# A helical minibinder against a TF-B3 domain-containing protein

The target is a TF-B3 domain-containing protein from Acereae, and the sequence here may be just one domain of it. The site combines a largely hydrophobic stretch of strands near the C-terminus, the loop that follows, and a polar loop from earlier in the chain.

Target sequence: MEIFSKFLTETDIKARLTVPTHALMHFNMPVGDNNVELFPRDSDGNEWRFRCYTRPNGHPKPAFTTGWLDFVRVKGLQIGDQVTFSNEDEAGVVPQYRIRATRTITLFGEQHVIDLPQQFAPNA

The 92-residue starting binder: SDLEEAKKAAKKLLKRAKEAGKLAKTPKNKRVAKRLYDKISVLLNLVKATIKFAAENPEDKEIIQKQKDTLEMFIQFASNSLDALFEKIAAQ

This is the structural model for those sequences.
Amino acid sequence: MEIFSKFLTETDIKARLTVPTHALMHFNMPVGDNNVELFPRDSDGNEWRFRCYTRPNGHPKPAFTTGWLDFVRVKGLQIGDQVTFSNEDEAGVVPQYRIRATRTITLFGEQHVIDLPQQFAPNA
Amino acid sequence: SDLEEAKKAAKKLLKRAKEAGKLAKTPKNKRVAKRLYDKISVLLNLVKATIKFAAENPEDKEIIQKQKDTLEMFIQFASNSLDALFEKIAAQ
Repeated sequence: MEIFSKFLTETDIKARLTVPTHALMHFNMPVGDNNVELFPRDSDGNEWRFRCYTRPNGHPKPAFTTGWLDFVRVKGLQIGDQVTFSNEDEAGVVPQYRIRATRTITLFGEQHVIDLPQQFAPNA
Repeated sequence: SDLEEAKKAAKKLLKRAKEAGKLAKTPKNKRVAKRLYDKISVLLNLVKATIKFAAENPEDKEIIQKQKDTLEMFIQFASNSLDALFEKIAAQ
């Protein structure tokens, strides 16, 4: 099931991924906490570690902070690229999160969505 | 031409994707190989269409160059995905 999808903005490329507030109900954030770690797998099968953070005062503006800019760099993400975050197994105790990064190209009046592979080595 | 080199590269990538499908032993690696094969098939068709467009519209130099750049990006992405898949196959 798709949790959210968005086209990336300048903030998403330079600082953090702003996440729609409705996505929080899918992340099992502990009561009283303002962060949770997520371990989605990408289209190449590689696992990523993101910290999802929200404000402690209950005004949710969730974002992926730690780990996100490494994903941006490794995938070569640009403004206007699309990220789709999903859970393949909602029935399981442990979520099976997927993150898909895509770019839409137009050739001959037709749109083609391509998956963005790793373009640069991860940091050690 | 550069587009004919792109056609050769796409055909080579398609052969690599077929080889990866034969070498993959896990269901996950088999699914990735099949998906890459299908995407590279689309890429090859787009290269062929771009060759036709360039021949029919030689005056559209900016459009043709943008399409070439896009196809080269797609070729590089497919190559990187196959490299990652072969690394996973070697580790299976």

Binder helices 2 and 3 face the target's I105, L107, F108 and I114, then extend toward its P117 loop and the polar loop from S43 to N46. All structures and outcomes here are computed, and none has been checked by experiment. Each step modifies the running best. Swapped residues always belong to the binder, and their contact partners to the target.

## The F108 loop and nearby strands

Step 1 combines A49L, F53V and F77L. A49 and F53 rest against F108, while F77 lies across I114, L116, P117 and Q119. Predicted binding is weaker. The complex cannot be placed reliably, so contacts cannot say which swap is responsible.

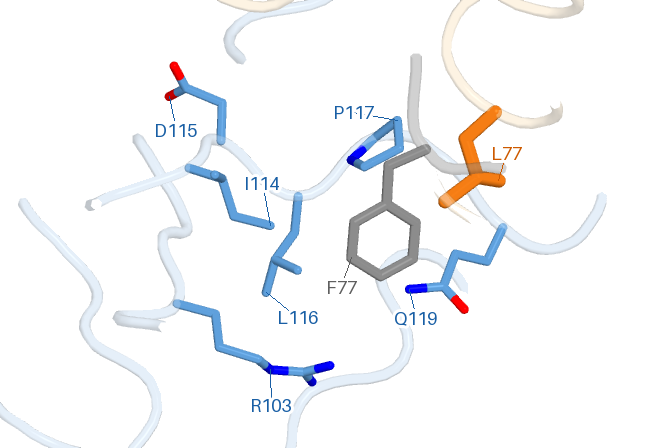
F77L near I114, L116, P117 and Q119, with the old side chain gray, the new one orange and target residues blue. These views use one predicted model apiece and draw its polar contacts as dashes; the description keeps to bonds found in a majority of the models.

Step 2 makes F53K alone, replacing the ring on F108 with a flexible, charged chain. This weakens predicted binding and leaves the binder's position uncertain. Losing hydrophobic cover for F108 probably costs more than the rest of this interface can make up.

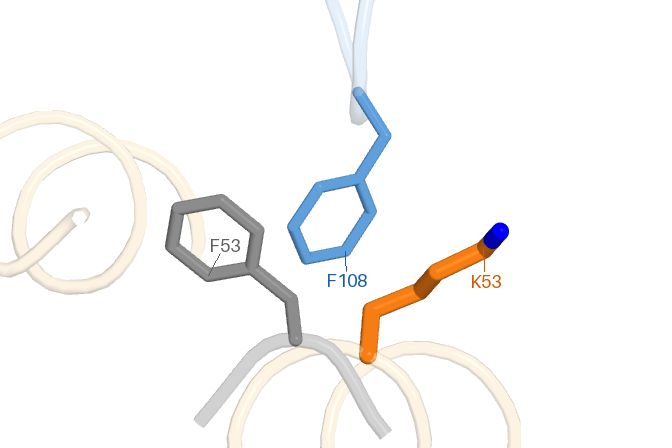
F53K beside the target's F108.

In step 3, R35K changes a residue with no lasting target contact, and V42Y enlarges one that grazes H112. The pair gives weaker predicted binding, with no dependable structure to explain it. The start remains the running best.

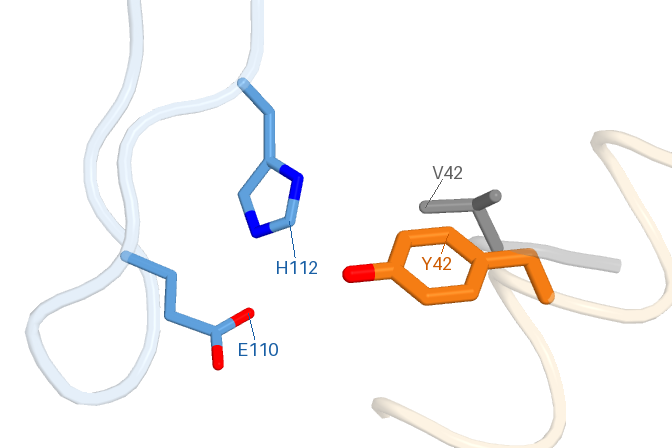
V42Y with the target's E110 and H112.

## Helix 3 and the hydrophobic surface

Step 4 is F77I, exchanging the ring that spans I114, L116, P117 and Q119 for a smaller, branched side chain. Predicted binding is much stronger, and this becomes the running best. I77 keeps P117 and Q119, and the binder shifts. Its Q67 and T70 gain hydrogen bonds to the backbones of F108 and T106, respectively, and its K28 gains one to N46, although its K39 loses a salt bridge with D115. Isoleucine may let the helix settle better while still covering the proline.

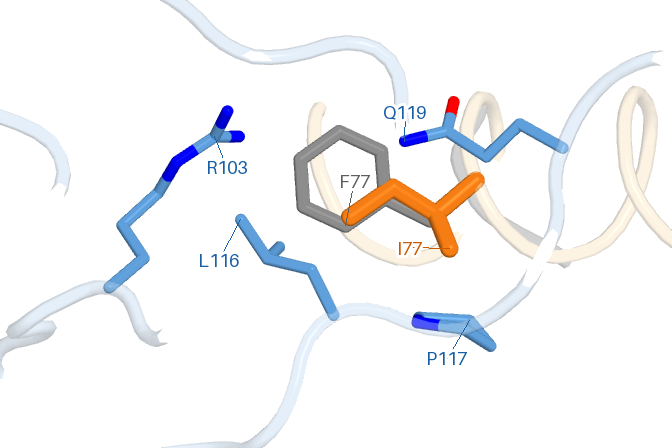
F77I near R103, L116, P117 and Q119, with the old binder laid onto the new pose.

Step 5 pairs Q65E with Q67G. Q65 has no regular partner, whereas Q67 lies against L107 and F108 and bonds to the F108 backbone. The result is far weaker predicted binding. G67 only brushes L107, and the binder's T70 loses its bond to T106. Lost packing and glycine's poor helix propensity are plausible causes, though Q65E may contribute.

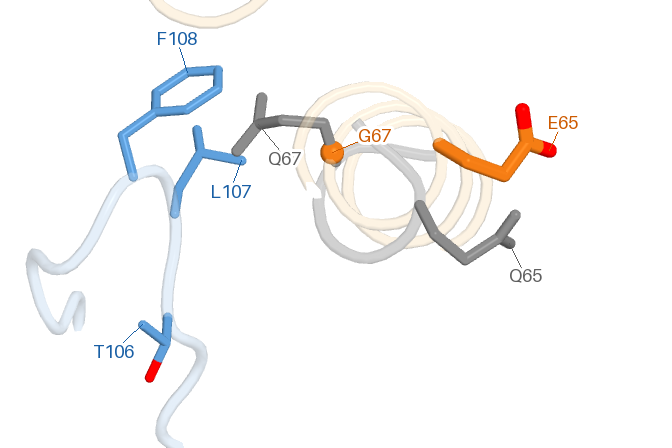
Q67G and Q65E with the target's T106, L107 and F108.

Step 6 trims a light contact with F108 through T50A and reverses a charge outside the contact surface through K61E. Predicted binding comes out much weaker, and no clear arrangement emerges. The sparse original contacts do not explain so large an effect.

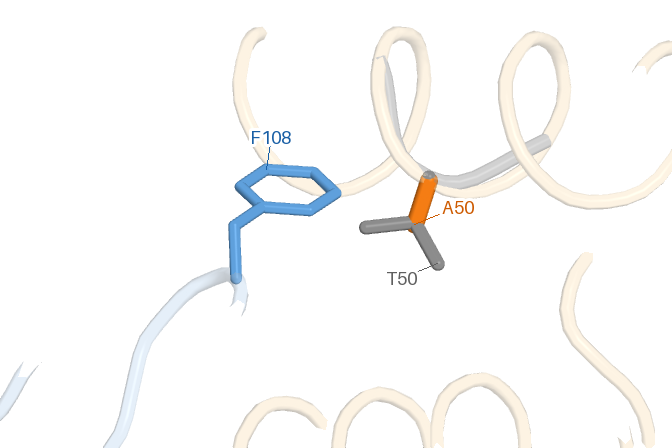
T50A beside F108, with the variant laid onto the earlier design's pose.

Step 7 combines K52E, at a position without a steady partner, with Q67A, which shortens the glutamine on L107 and F108. Predicted binding is far weaker. A67 hardly reaches L107, the binder shifts, and its hydrogen bonds to N46 and T106 disappear. Since alanine suits a helix, the missing glutamine looks a better shared explanation for steps 5 and 7 than flexibility, although neither isolates it.

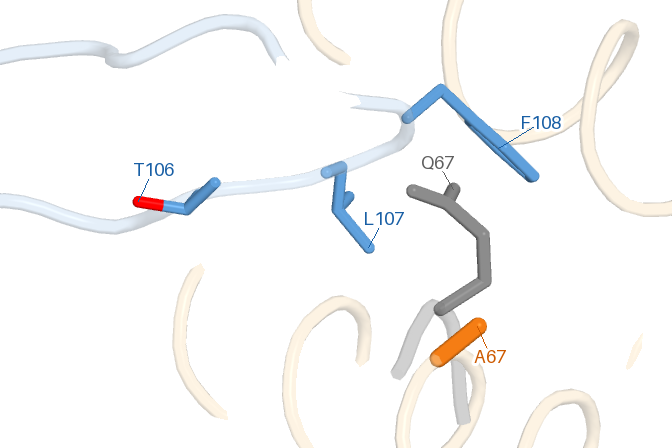
Q67A with the target's T106, L107 and F108.

Step 8 applies F53K with I77 in place, again replacing the ring against F108. Here predicted binding becomes much weaker, with no trustworthy placement. This version of the interface apparently also depends on hydrophobic cover there.

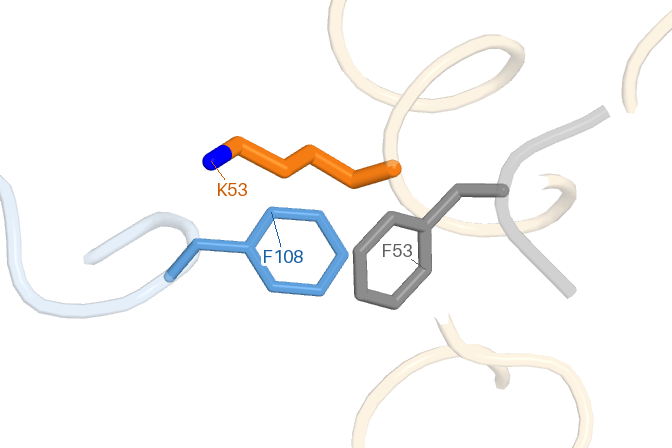
F53K next to the target's F108.

Step 9 brings M73L and K88F. M73 sits on I105, and K88 skims Q118. Together they make predicted binding far weaker, and the geometry is unresolved. Leucine may lack methionine's reach, or phenylalanine may suit its polar surroundings poorly.

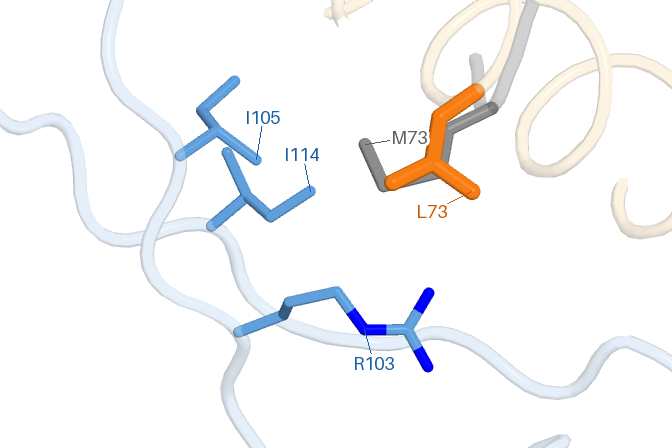
M73L with the target's R103, I105 and I114.

Step 10 makes Q67K, F74I and I77Y. Q67 meets L107 and F108, F74 covers I105 and I114, and I77 touches P117 and Q119. Much weaker predicted binding follows, without a reliable model of the complex. Losing the glutamine and returning a ring to position 77 are both suspects, but their effects cannot be separated.

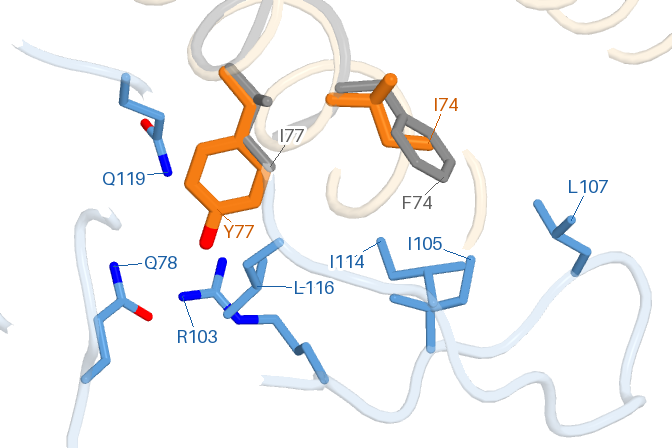
I77Y and F74I near I105, I114, L116 and Q119, with the variant laid onto the earlier design's pose.

## Around I114, D115 and P117

Step 11 joins K39Q to S81A. K39 now has no stable partner, while S81 hydrogen-bonds to the Q118 backbone. Predicted binding is stronger, and both swaps carry forward. Q39 bonds to the D115 backbone, and A81 rests on P117. The binder's V32 and L36 also reach D44 and P117, respectively, and its R35 forms a salt bridge with D115, while the backbone bonds to T106 and F108 lapse. Closer engagement around D115 and P117 seems to outweigh those losses, though neither swap can take the credit alone.

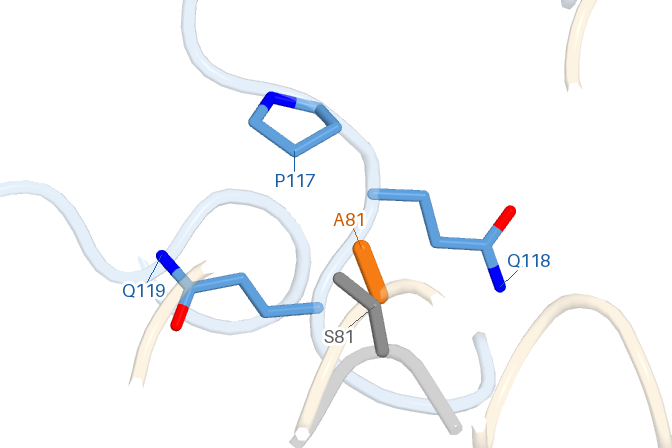
S81A with the target's P117, Q118 and Q119.

Step 12, F74V, shrinks the side chain covering I105 and I114. Predicted binding is essentially unchanged, and the running best keeps F74. Valine only grazes those isoleucines, and contacts with D115 and P117 are lost. The binder's L71 reaches L107 and its Q67 regains the F108 backbone bond, which may balance the losses.

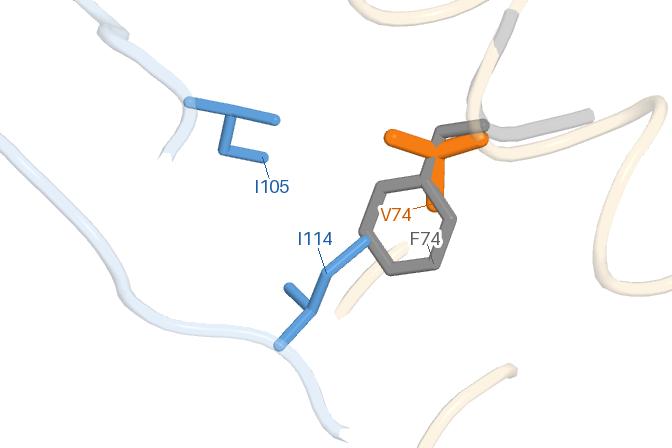
F74V with the target's I105 and I114.

## The outer loops and the surface between them

Step 13 makes F53D, E87Y and K88N. F53 covers F108, E87 just reaches A121, and K88 hydrogen-bonds to N46 and Q118. The combination weakens predicted binding. D53 still meets F108, Y87 lies on A121, and N88 keeps only the Q118 bond. Aspartate is probably a poor neighbour for the ring and the nearby acidic E110 of the target, but the other swaps could matter too.

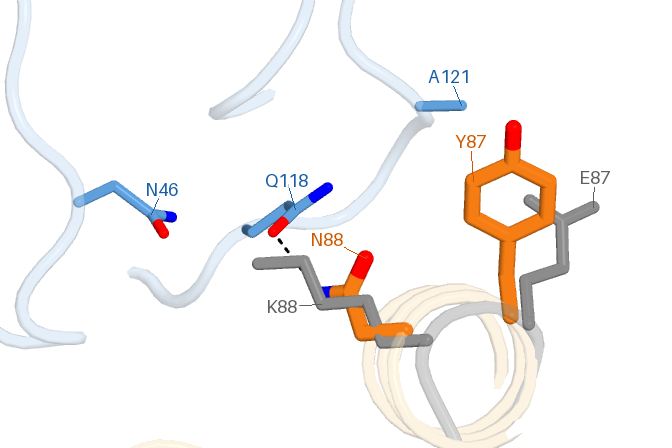
K88N and E87Y with the target's N46, Q118 and A121.

In step 14, T70V removes the hydroxyl from a residue on I105 and L107, and I77A cuts back the side chain on P117 and Q119. Predicted binding is much weaker. The binder docks differently, with V70 on H112 and A77 on F108. Alanine may be too small to hold the helix against the P117 loop, although T70V is not tested separately.

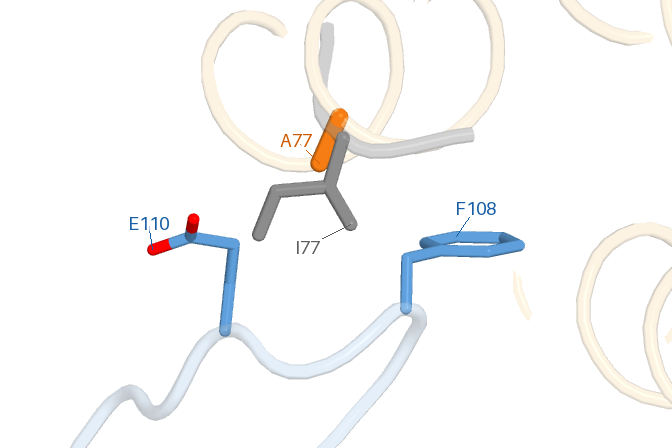
I77A with F108 and E110, the old binder laid onto the new pose.

Step 15 combines R35Y and A81S. R35 lies against S43, forms salt bridges with D44 and D115, and bonds to the D115 backbone, while A81 touches P117. Predicted binding turns far weaker, and the docking is uncertain. Tyrosine cannot replace the charge between the aspartates, and serine may be a poorer partner for proline.

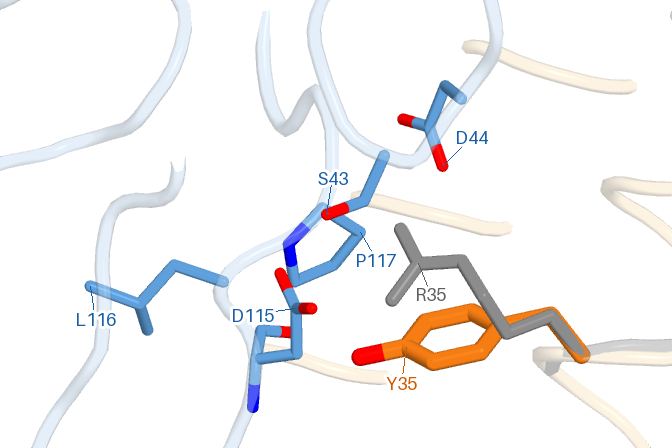
R35Y near S43, D44 and D115, with the variant laid onto the earlier design's pose.

Step 16 makes F53I at the F108 contact and K88R at the lysine bonded to N46 and Q118. Predicted binding stays about level, so neither swap is kept. I53 still covers F108, R88 bonds to N46, and the binder's I63, Q67 and L71 add contacts around L107 and F108. An aromatic ring at position 53 therefore seems dispensable in this setting.

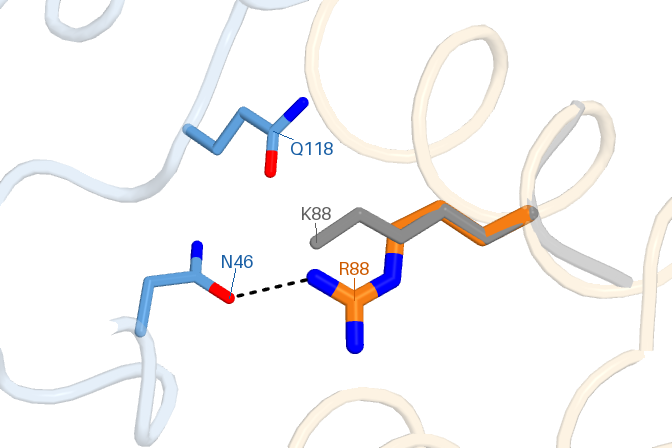
K88R with the target's N46 and Q118.

Step 17 is R35S alone, removing the arginine that touches S43 and bridges D44 and D115. It leaves predicted binding weaker. Serine makes no lasting contact, which suggests that this acidic pair favors a long, positive side chain.

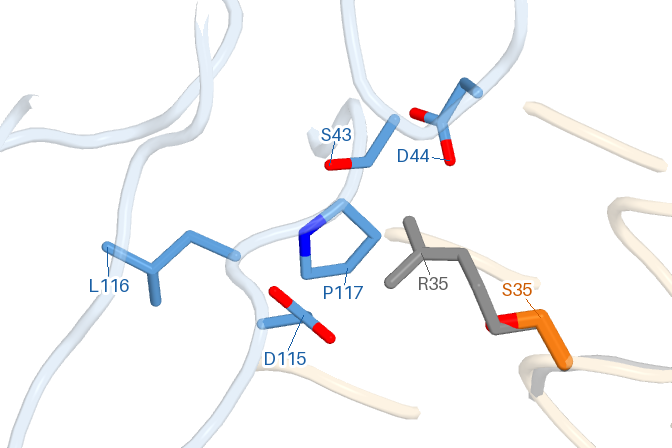
R35S with the target's S43, D44 and D115.

Step 18 combines F53K, F74V and A78Y. F53 rests on F108, F74 covers I105 and I114, and A78 has no consistent partner. Predicted binding is stronger, and all three swaps are kept. K53 lies along F108 and forms a salt bridge with E110, V74 retains I105, and Y78 reaches P117. The binder's I63, Q67 and L71 gain contacts around L107 and F108, while its K88 lets go of N46.

On their own, F53K weakens predicted binding in earlier backgrounds and F74V changes little. Perhaps a firmer hold on P117 lets lysine use both its hydrocarbon stem and its charge, but A78Y is never tested alone.

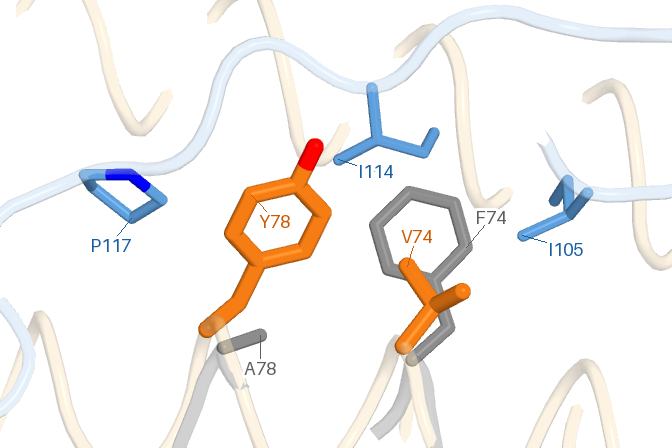
F74V and A78Y with the target's I105, I114 and P117.

## The whole interface

The overall best is the step 18 design, carrying K39Q, F53K, F74V, F77I, A78Y and S81A. Its predicted binding is much stronger than the start's, and its interface is modelled with confidence.

Final sequence: SDLEEAKKAAKKLLKRAKEAGKLAKTPKNKRVAKRLYDQISVLLNLVKATIKKAAENPEDKEIIQKQKDTLEMVIQIYSNALDALFEKIAAQ

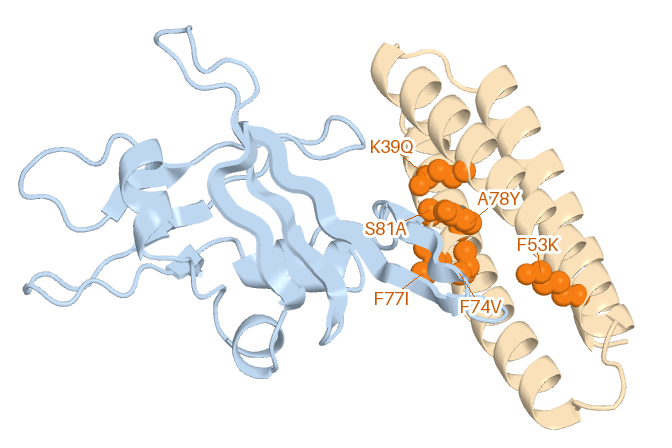
The whole final complex, with the target pale blue, the binder pale orange and side chains that differ from the start as orange spheres.

The predictions favor a binder that surrounds the target's P117 with nonpolar surface, here from L36, I77, Y78 and A81. Isoleucine at 77 has the clearest support. It far outperforms phenylalanine, and combinations containing leucine, tyrosine or alanine there fare worse.

Along the target's I105, L107 and F108, they favor glutamine at binder position 67 for packing and a backbone hydrogen bond, alongside T50, T70, L71 and either phenylalanine or valine at 74. Position 53 appears to need hydrocarbon against F108, with lysine favored only in the final combination.

At the polar end, the preference is for arginine at binder position 35 between the target's D44 and D115, supported by hydrogen bonds from the binder's K28, Q39, N80 and K88. The predictions argue against removing that arginine and, less directly, against shortening Q67 or placing an acid at 53.